# Reading substitutions in an antibody against Ypar14

The starting design was an antibody Fv modelled against Ypar14, a super integron cassette protein from Gammaproteobacteria. Its heavy chain (HC) and light chain (LC) sat across several target strands and their adjoining, acid-rich loops. Every structure here was predicted, and every binding outcome was computed from those structures rather than measured.

Target sequence: MLVWDETDVLAVLEVLPEVERDGIWHQYVAEKDGIQLKVTIYQYDGDVRFELTNLGNNHSLFTMQLIDCEGVHRTFENDNEYLDFAPSKCFGSRYDGEQSIPFGIRVRVNPSINISVYG

Starting design: VH: QVQLQQSGPRLVRPSQTLSLTCAISGDSVSNEDAAWSWIRQSPSRGLEWLGRTSFFFGWRNYYAVSVKSRITVNPDTSRNQFTLQLNSVTPEDTALYYCAREPSYFTKKRSPAYWGQGTLVTVSS VL: QSALTQPASVSGSPGQSITISCTGTSSEVENLLAVSWYQQHPDKAPKVLLYDADERASGVSSRFSGSKSGNTASLTISGLQAEDQADYHCSSYDSKSLQVFGGGTKLTVL

Structure prediction before any mutation:
């Protein structure tokens, strides 16, 4: 179960989520400048799915899923607010058998929608 | 309609590996809305979930703590099936084994569970 | 020993209503995630009655209904009939997304 505070996510993404009746997933949909960012938090599995879509043609621009995400934190850097999703196992045993490569995902909505990798 | 058909040996000797196969029709083992599991039933323990395989942005496996050191559940996309391997069996592993499609709750598209017909596996010398 | 607690047996007469409880008493199961209910007749595989706590599976009579409150889910069978005599199981998911089952309830129709 990942560690997070819904108020941090609301503060950065500036939208209310659609929530599964038992809280199994929380789906946030933010739209800005013709781009849709969808963030789905599976709090019990520790999975977080990120999807970017071009609203003009509905084409997918980017899809990523963190596995075993430990938590989400609101951070400030250079006057911008971000959500930092803790390091994850993305391509573990599928390619090299037993190892995973930890990395985190950082998102913002203001001044523009951006997703980046850190770690 | 989703249908699950089980096959595999019904008698296994102690210390050997129990292997069962579940063939799927009416769905795909790689369906991202689905999870494929093995459950066993015995008079002493009732229904006992053993583990699952699912394709959700990559293949995932989850196993019950009680069998985690001995179990493997593998998908086979080319034959549209999934398998159970349970290593180092003892008479305590004698049970009625079911394969199942788990209830779907990972997306807005909800569905009930589907169960295979069951296979009684006896572990004895 | 079961992660979910069900009464071992319940009974009722034809035409009556009965309720079977499913309780998650530990912190790992108390949230009762994605509850399902199954009916099992002798020598048969379990048949899904309800999923997502209160949604009826296709072809299941409206005599079967479900609810969830706090750490307890309930299956109610109204207008009890002889063919309702069976074992009933609940299932849920724990806080690590592992599936768990109740110990089962034997329903006897008198």
């Amino acid at each position: 179960m990942l560690v997070w505070d819904e108020t941090d996510v609301l503060a950065v993404l500036e939208v209310l989520p659609e929530v599964e009746r038992d809280g199994i997933w929380h789906q946030y949909v933010a739209e800005k400048d013709g781009i849709q960012l969808k963030v789905t938090i599976y709090q019990y599995d520790g999975d977080v799915r990120f999807e970017l879509t071009n609203l003009g043609n509905n084409h997918s621009l980017f899809t990523m899923q963190l596995i075993d995400c430990e938590g989400v934190h609101r951070t400030f850097e250079n006057d911008n607010e971000y959500l930092d999703f803790a390091p994850s196992k993305c391509f573990g045993s599928r390619y090299d058998g037993e190892q995973s490569i930890p990395f985190g995902i950082r998102v913002r909505v203001n001044p523009s929608i951006n997703i980046s990798v850190y770690g | 309609q989703v249908q699950l058909q089980q096959s595999g040996p019904r008698l296994v000797r102690p210390s050997q590996t129990l292997s069962l196969t579940c063939a799927i029709s009416g769905d795909s083992v790689s369906n991202e809305d689905a999870a494929w599991s093995w459950i066993r039933q015995s008079p002493s323990r009732g229904l006992e979930w053993l583990g699952r395989t699912s394709f959700f942005f990559g293949w995932r496996n989850y196993y019950a703590v009680s069998v985690k050191s001995r179990i493997t559940v593998n998908p086979d996309t080319s034959r549209n099936q999934f398998t159970l391997q349970l290593n180092s069996v003892t008479p305590e592993d004698t049970a009625l084994y079911y394969c199942a499609r788990e209830p779907s709750y990972f997306t807005k598209k909800r569905s009930p569970a589907y169960w295979g017909q069951g296979t009684l596996v006896t572990v004895s010398s | 020993q079961s992660a979910l607690t069900q009464p071992a047996s319940v009974s009722g007469s034809p035409g009556q209503s009965i309720t079977i409880s499913c309780t998650g008493t530990s912190s790992e199961v108390e949230n009762l995630l994605a509850v399902s209910w199954y009916q099992q007749h002798p020598d048969k595989a379990p048949k899904v009655l309800l999923y997502d706590a209160d949604e009826r599976a296709s072809g299941v009579s409206s005599r079967f209904s479900g609810s969830k409150s706090g750490n307890t889910a309930s299956l109610t069978i109204s207008g009890l009939q002889a063919e309702d005599q069976a074992d009933y199981h609940c299932s849920s998911y724990d806080s690590k997304s592992l599936q768990v089952f109740g110990g089962g309830t034997k329903l006897t129709v008198l």

Numbering runs sequentially along each chain, and residues without an HC or LC label belong to the target.

In CDR-H2, HC Phe56 and HC Phe57 lay against strand residues Tyr42, Thr63, Met64 and Gln65, while CDR-H3 reached Glu18, Ile24, Trp25 and Tyr42. The light chain covered loop residues, including Ile24 and Tyr44. Salt bridges joined HC Glu32 to Arg49, HC Arg60 to Asp47, LC Asp54 to Arg21 and LC Lys68 to Asp22.

## Candidate 1: HC F56M

Methionine replaced HC Phe56, which rested on Tyr42 and Gln65. Computed binding held steady, and the starting design remained the running best. Methionine kept only the Gln65 contact, suggesting that this ring's packing on Tyr42 was dispensable.

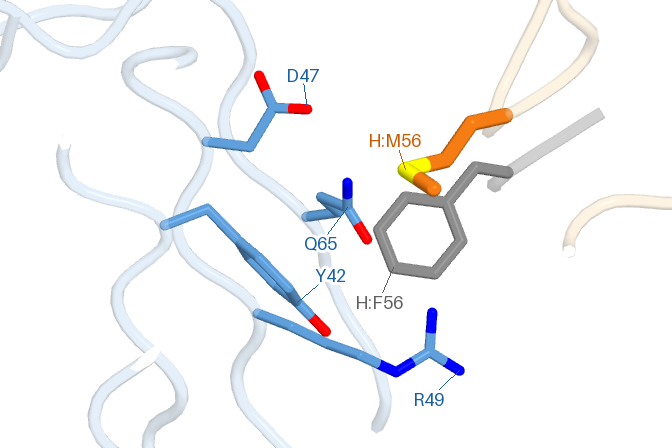
HC F56M beside Tyr42, Asp47, Arg49 and Gln65, with the old side chain gray, the new one orange and target residues blue. Here and below, any dashes link polar atoms that lie close in one sampled model; the text goes by what most predictions agree on, which may be fewer bonds.

## Candidate 2: HC F106K

In CDR-H3, HC Phe106 packed against Tyr42 and made a backbone hydrogen bond to it. With lysine there, predicted affinity increased, and the substitution was carried forward. Lysine preserved both interactions and added a salt bridge to Asp45. A flexible, positive side chain may suit this acidic neighborhood.

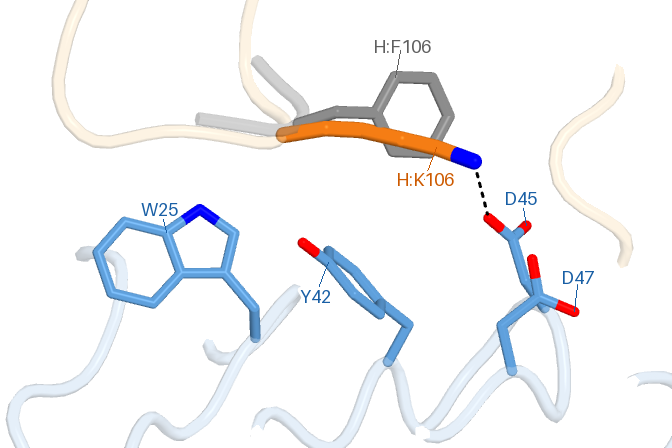
HC F106K with Trp25, Tyr42, Asp45 and Asp47.

## Candidate 3: HC K106W

The new HC Lys106, engaging Tyr42 and Asp45, was exchanged for tryptophan. This was computed to be unfavorable, so lysine stayed. Tryptophan still leaned on Tyr42 but lost both the backbone hydrogen bond and the salt bridge. Besides removing the charge, its bulk may have shifted the loop.

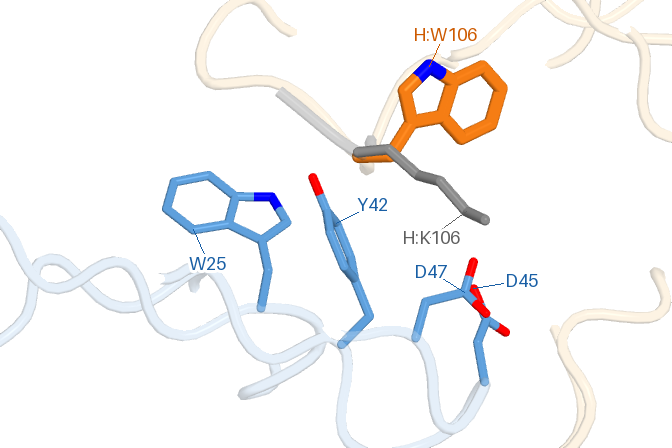
HC K106W among Trp25, Tyr42, Asp45 and Asp47.

## Candidate 4: LC Y93L

LC Tyr93, a CDR-L3 residue with no consistent target contact, became leucine. Computed binding went up, making this the running best. Leucine only grazed Ile24, and HC Lys106 lost its salt bridge to Asp45. These contacts do not explain the gain, though they suggest that the bridge was not essential.

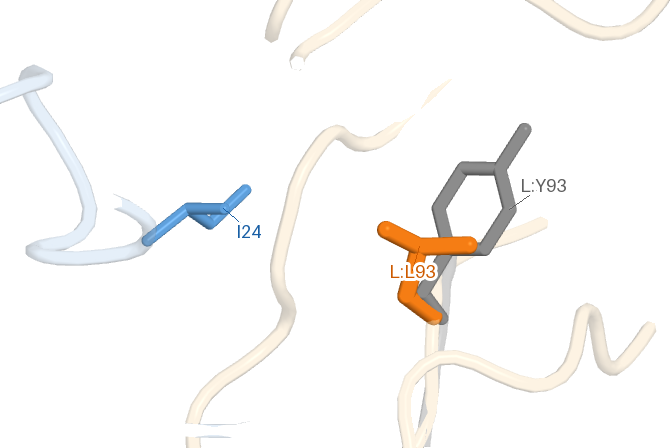
LC Y93L next to Ile24.

## Candidate 5: HC K108E

HC Lys108 in CDR-H3 lay against Glu18 and Trp25, forming a salt bridge with the former. Reversing its charge with glutamate left predicted affinity about the same, and lysine was retained. Glutamate kept the Trp25 packing while placing a negative charge near Glu18. The charge pairing apparently mattered little, perhaps because water screened it.

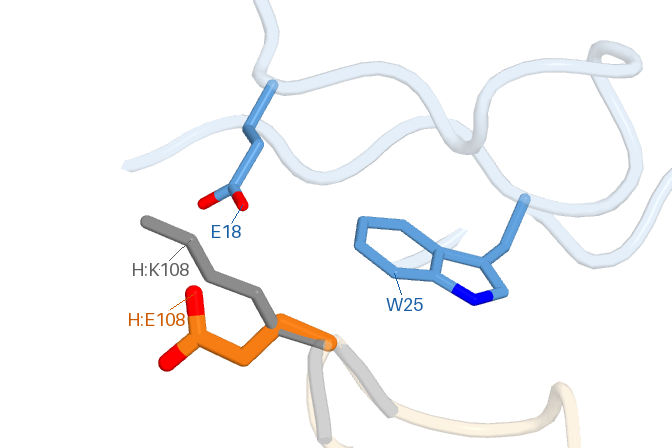
HC K108E with Glu18 and Trp25.

## Candidate 6: LC N31L

Leucine took the place of LC Asn31, which brushed Tyr44 from CDR-L1. The substitution was computed to be neutral and was set aside. Leucine's contact with Tyr44 was just as faint, so its hydrophobic surface probably found little to cover.

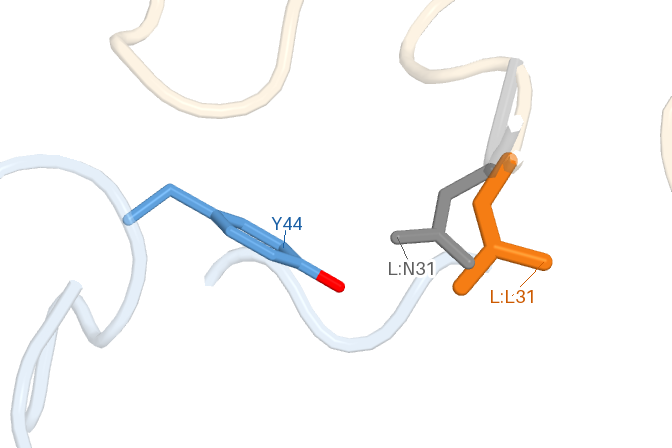
LC N31L near Tyr44.

## Candidate 7: LC L33W

Also in CDR-L1, LC Leu33 nestled against Ile24 and Tyr44. When it became tryptophan, predicted affinity decreased sharply, and the running best kept leucine. Tryptophan touched both residues and reached Asp22 as well, but neighboring LC Ala34 lost its backbone hydrogen bond to Asp22. The large ring probably disturbed a close fit between the loops, at a cost that extra contact could not repay.

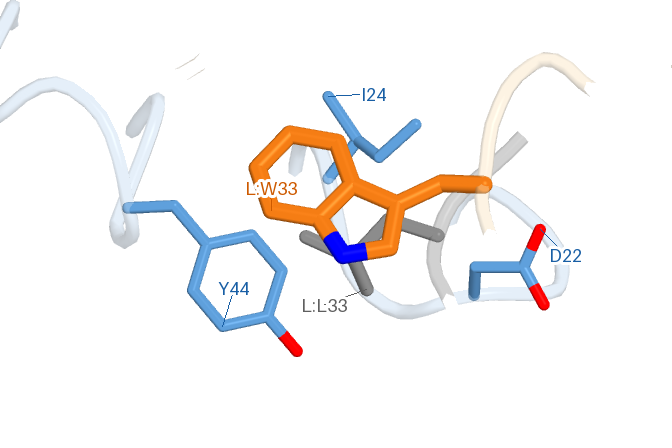
LC L33W with Asp22, Ile24 and Tyr44.

## Candidate 8: HC K108H

Histidine was tried in place of HC Lys108, the partner of Glu18 and Trp25. Computed binding hardly moved, leaving the running best unchanged. Histidine packed against both and hydrogen-bonded to Glu18. Elsewhere, HC Phe56 lost contact with Gln65, and LC Asp52 no longer sat near the like-charged Asp22. All three side chains at HC position 108 touched Trp25, which may matter more than their charge.

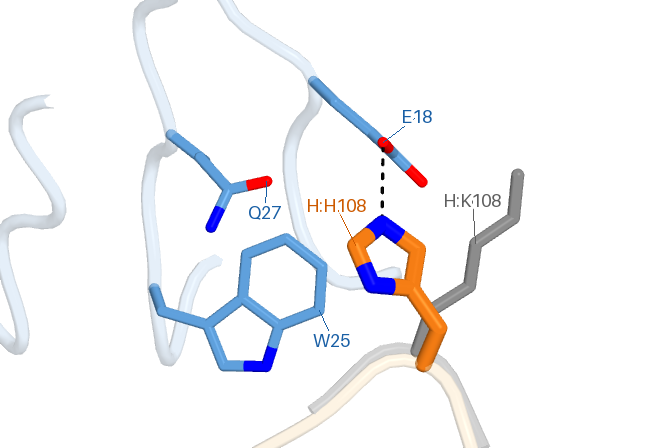
HC K108H beside Glu18, Trp25 and Gln27.

## Candidate 9: HC K106Y

At this stage HC Lys106 held Tyr42 through packing and a backbone hydrogen bond. Substituting tyrosine sent computed binding down, so lysine remained. Tyrosine kept both interactions and hydrogen-bonded to Asp45 and Asp47, while HC Phe57 gained contact with Phe91. However, HC Glu32 lost its salt bridge to Arg49, and HC Arg60 came away from Ile67. Accommodating the ring in this design may have cost more elsewhere than it gained locally.

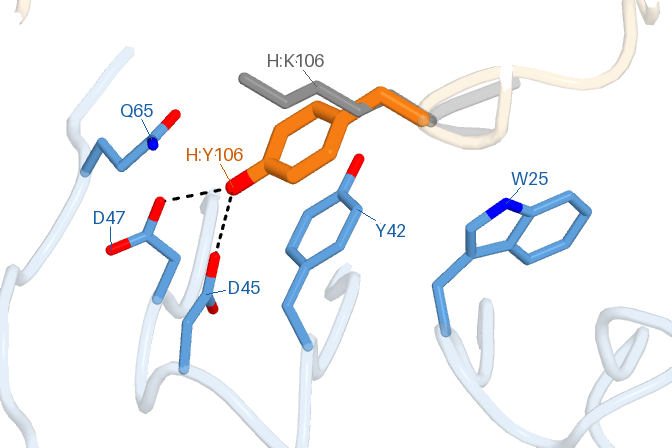
HC K106Y with Trp25, Tyr42, Asp45, Asp47 and Gln65.

## Candidate 10: LC S97M

LC Ser97 in CDR-L3, hydrogen-bonded to Asp45, was changed to methionine. The substitution was computed to be favorable and joined the running best. Methionine gave up the hydrogen bond but lay against Ile24, Tyr44 and Asp45. Covering this partly hydrophobic patch was probably worth more than a polar bond that water could also supply.

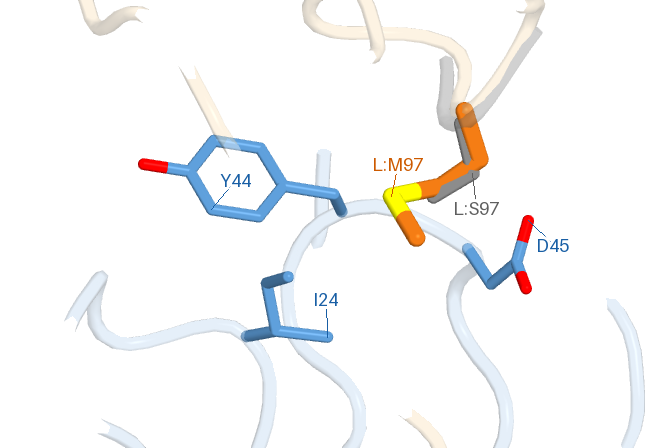
LC S97M with Ile24, Tyr44 and Asp45.

## Candidate 11: LC N31W

LC Asn31, still just skimming Tyr44, next became tryptophan. Predicted affinity stayed level, and asparagine was kept. The ring found no stable target contact. HC Tyr62 gained a hydrogen bond to Asp45, while LC Met97 lost contact with Ile24. Together with the leucine result, this suggested a position too peripheral to reward bulk.

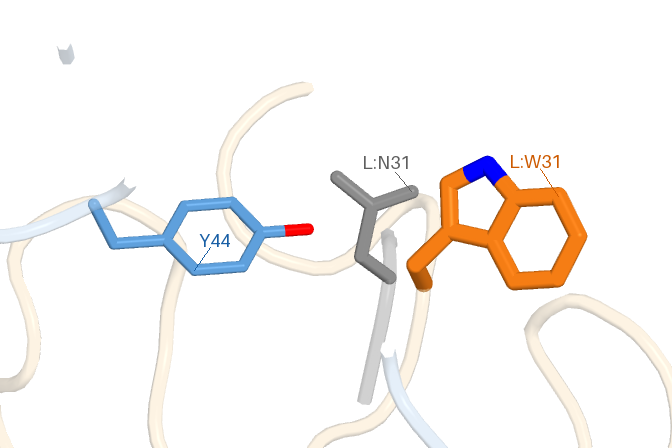
LC N31W and Tyr44.

## Candidate 12: LC S95R

Arginine replaced LC Ser95, a CDR-L3 residue in glancing contact with Tyr44. There was no clear change in computed binding, and the running best stood. Arginine packed against Met1 and Tyr44, and HC Tyr62 again hydrogen-bonded to Asp45. The cost of ordering a long side chain may have offset these additions.

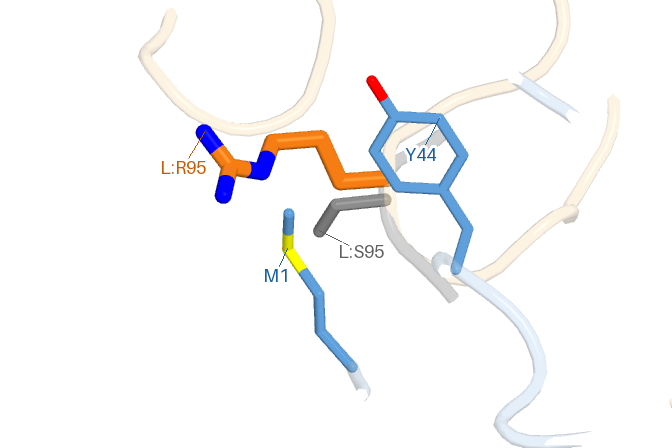
LC S95R beside Met1 and Tyr44.

## Candidate 13: LC K96V

Next along CDR-L3, LC Lys96 only just reached Asp45. Valine in its place was computed to make little difference and was not adopted. It made no lasting target contact, implying that the lysine had contributed little despite the nearby acid.

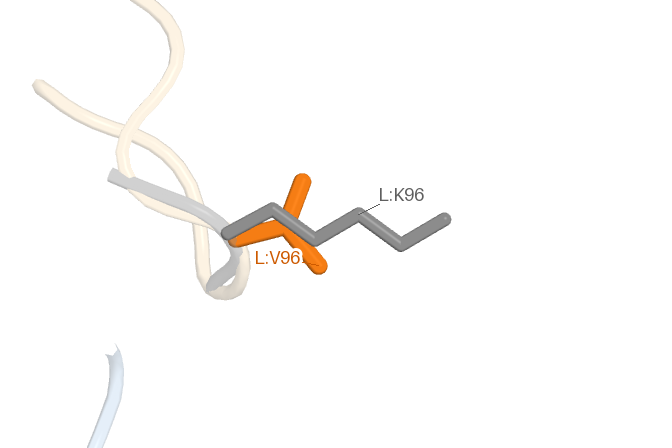
LC K96V, with no target residue close enough to be drawn.

## Candidate 14: LC L32N

LC Leu32, lightly touching Asp22 from CDR-L1, became asparagine. Predicted affinity was essentially unchanged, so leucine stayed. Asparagine touched Asp22 just as lightly. Elsewhere, HC Tyr62 packed against and hydrogen-bonded to Asp45, and LC Met97 left Ile24. LC Asp52 traded its backbone hydrogen bond to Arg21 for a salt bridge and no longer crowded Asp22. These shifts may have roughly cancelled.

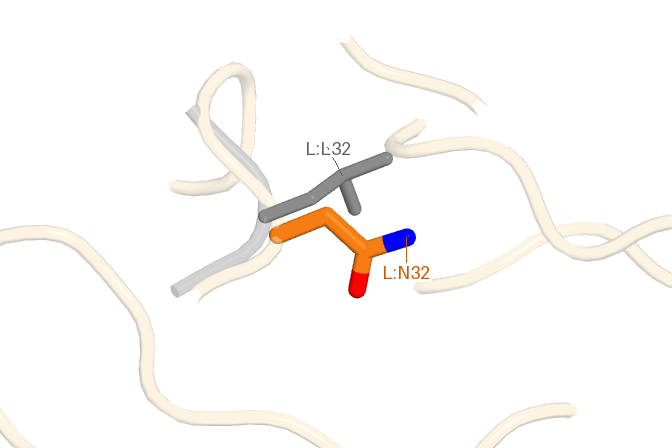
LC L32N, with no target residue within drawing range.

## Candidate 15: LC S95N

Asparagine was substituted for LC Ser95, at the fringe of Tyr44. Computed binding remained about where it was, and serine was retained. Asparagine made fuller contact with Tyr44, and HC Tyr62 hydrogen-bonded to Asp45. As with arginine, extra packing from this position seemed to count for little.

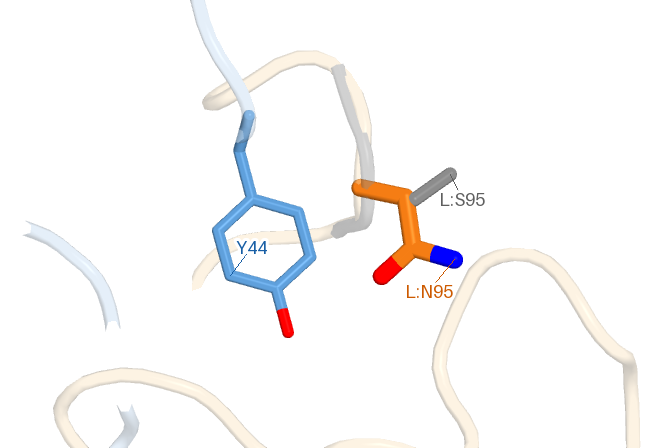
LC S95N next to Tyr44.

## Candidate 16: HC K106Y

Tyrosine again replaced HC Lys106, which now, with LC Met97 present, made backbone hydrogen bonds to Trp25 and Tyr42. Predicted affinity was about equal this time, and lysine stayed.

Tyrosine packed against Ile24, Tyr42 and Asp45 and hydrogen-bonded to Asp45, as did HC Tyr62. It kept the backbone bond to Trp25 but not the one to Tyr42. HC Phe56 lost Gln65, while HC Tyr105 and LC Met97 both lost Ile24. Gains and losses apparently balanced, suggesting that this substitution's effect depended on the surrounding design.

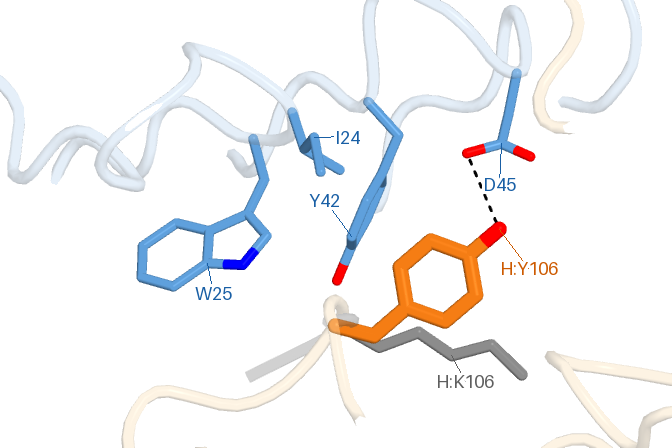
HC K106Y among Ile24, Trp25, Tyr42 and Asp45.

## The final design

Candidate 10 was the best overall, combining HC F106K, LC Y93L and LC S97M. Its predicted affinity was far higher than that of the starting design, and its interface was modelled with confidence.

Final sequence: VH: QVQLQQSGPRLVRPSQTLSLTCAISGDSVSNEDAAWSWIRQSPSRGLEWLGRTSFFFGWRNYYAVSVKSRITVNPDTSRNQFTLQLNSVTPEDTALYYCAREPSYKTKKRSPAYWGQGTLVTVSS VL: QSALTQPASVSGSPGQSITISCTGTSSEVENLLAVSWYQQHPDKAPKVLLYDADERASGVSSRFSGSKSGNTASLTISGLQAEDQADYHCSSLDSKMLQVFGGGTKLTVL

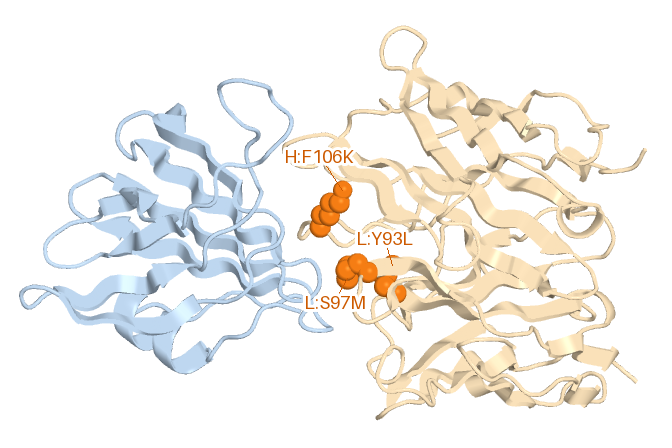
The whole final complex, with the target pale blue, the binder pale orange and side chains that differ from the start as orange spheres.

## What Ypar14 wants from a binder

The predictions favored medium-sized hydrophobic side chains around Ile24 and Tyr44, supplied by LC Leu33 and LC Met97. They also preferred leucine to tyrosine at LC position 93, for unclear reasons. At HC position 106 they favored lysine, which finished with backbone hydrogen bonds to Trp25 and Tyr42. Aromatic residues there did worse or, at best, tied.

Around these positions, the best model used aromatic packing from HC Phe56, HC Phe57 and HC Tyr105, although methionine served about as well at the first. Complementary charges paired HC Glu32 with Arg49, HC Arg60 with Asp47, HC Arg110 with Glu20, LC Asp54 with Arg21 and LC Lys68 with Asp22. None of those five was varied, so their individual worth remains unknown.

The substitutions tried at HC position 108 and LC positions 31, 32, 95 and 96 made little computed difference. The clearest thing to avoid was tryptophan's bulk at LC position 33, where the predictions favored a smaller side chain that left the neighboring backbone hydrogen bond to Asp22 intact.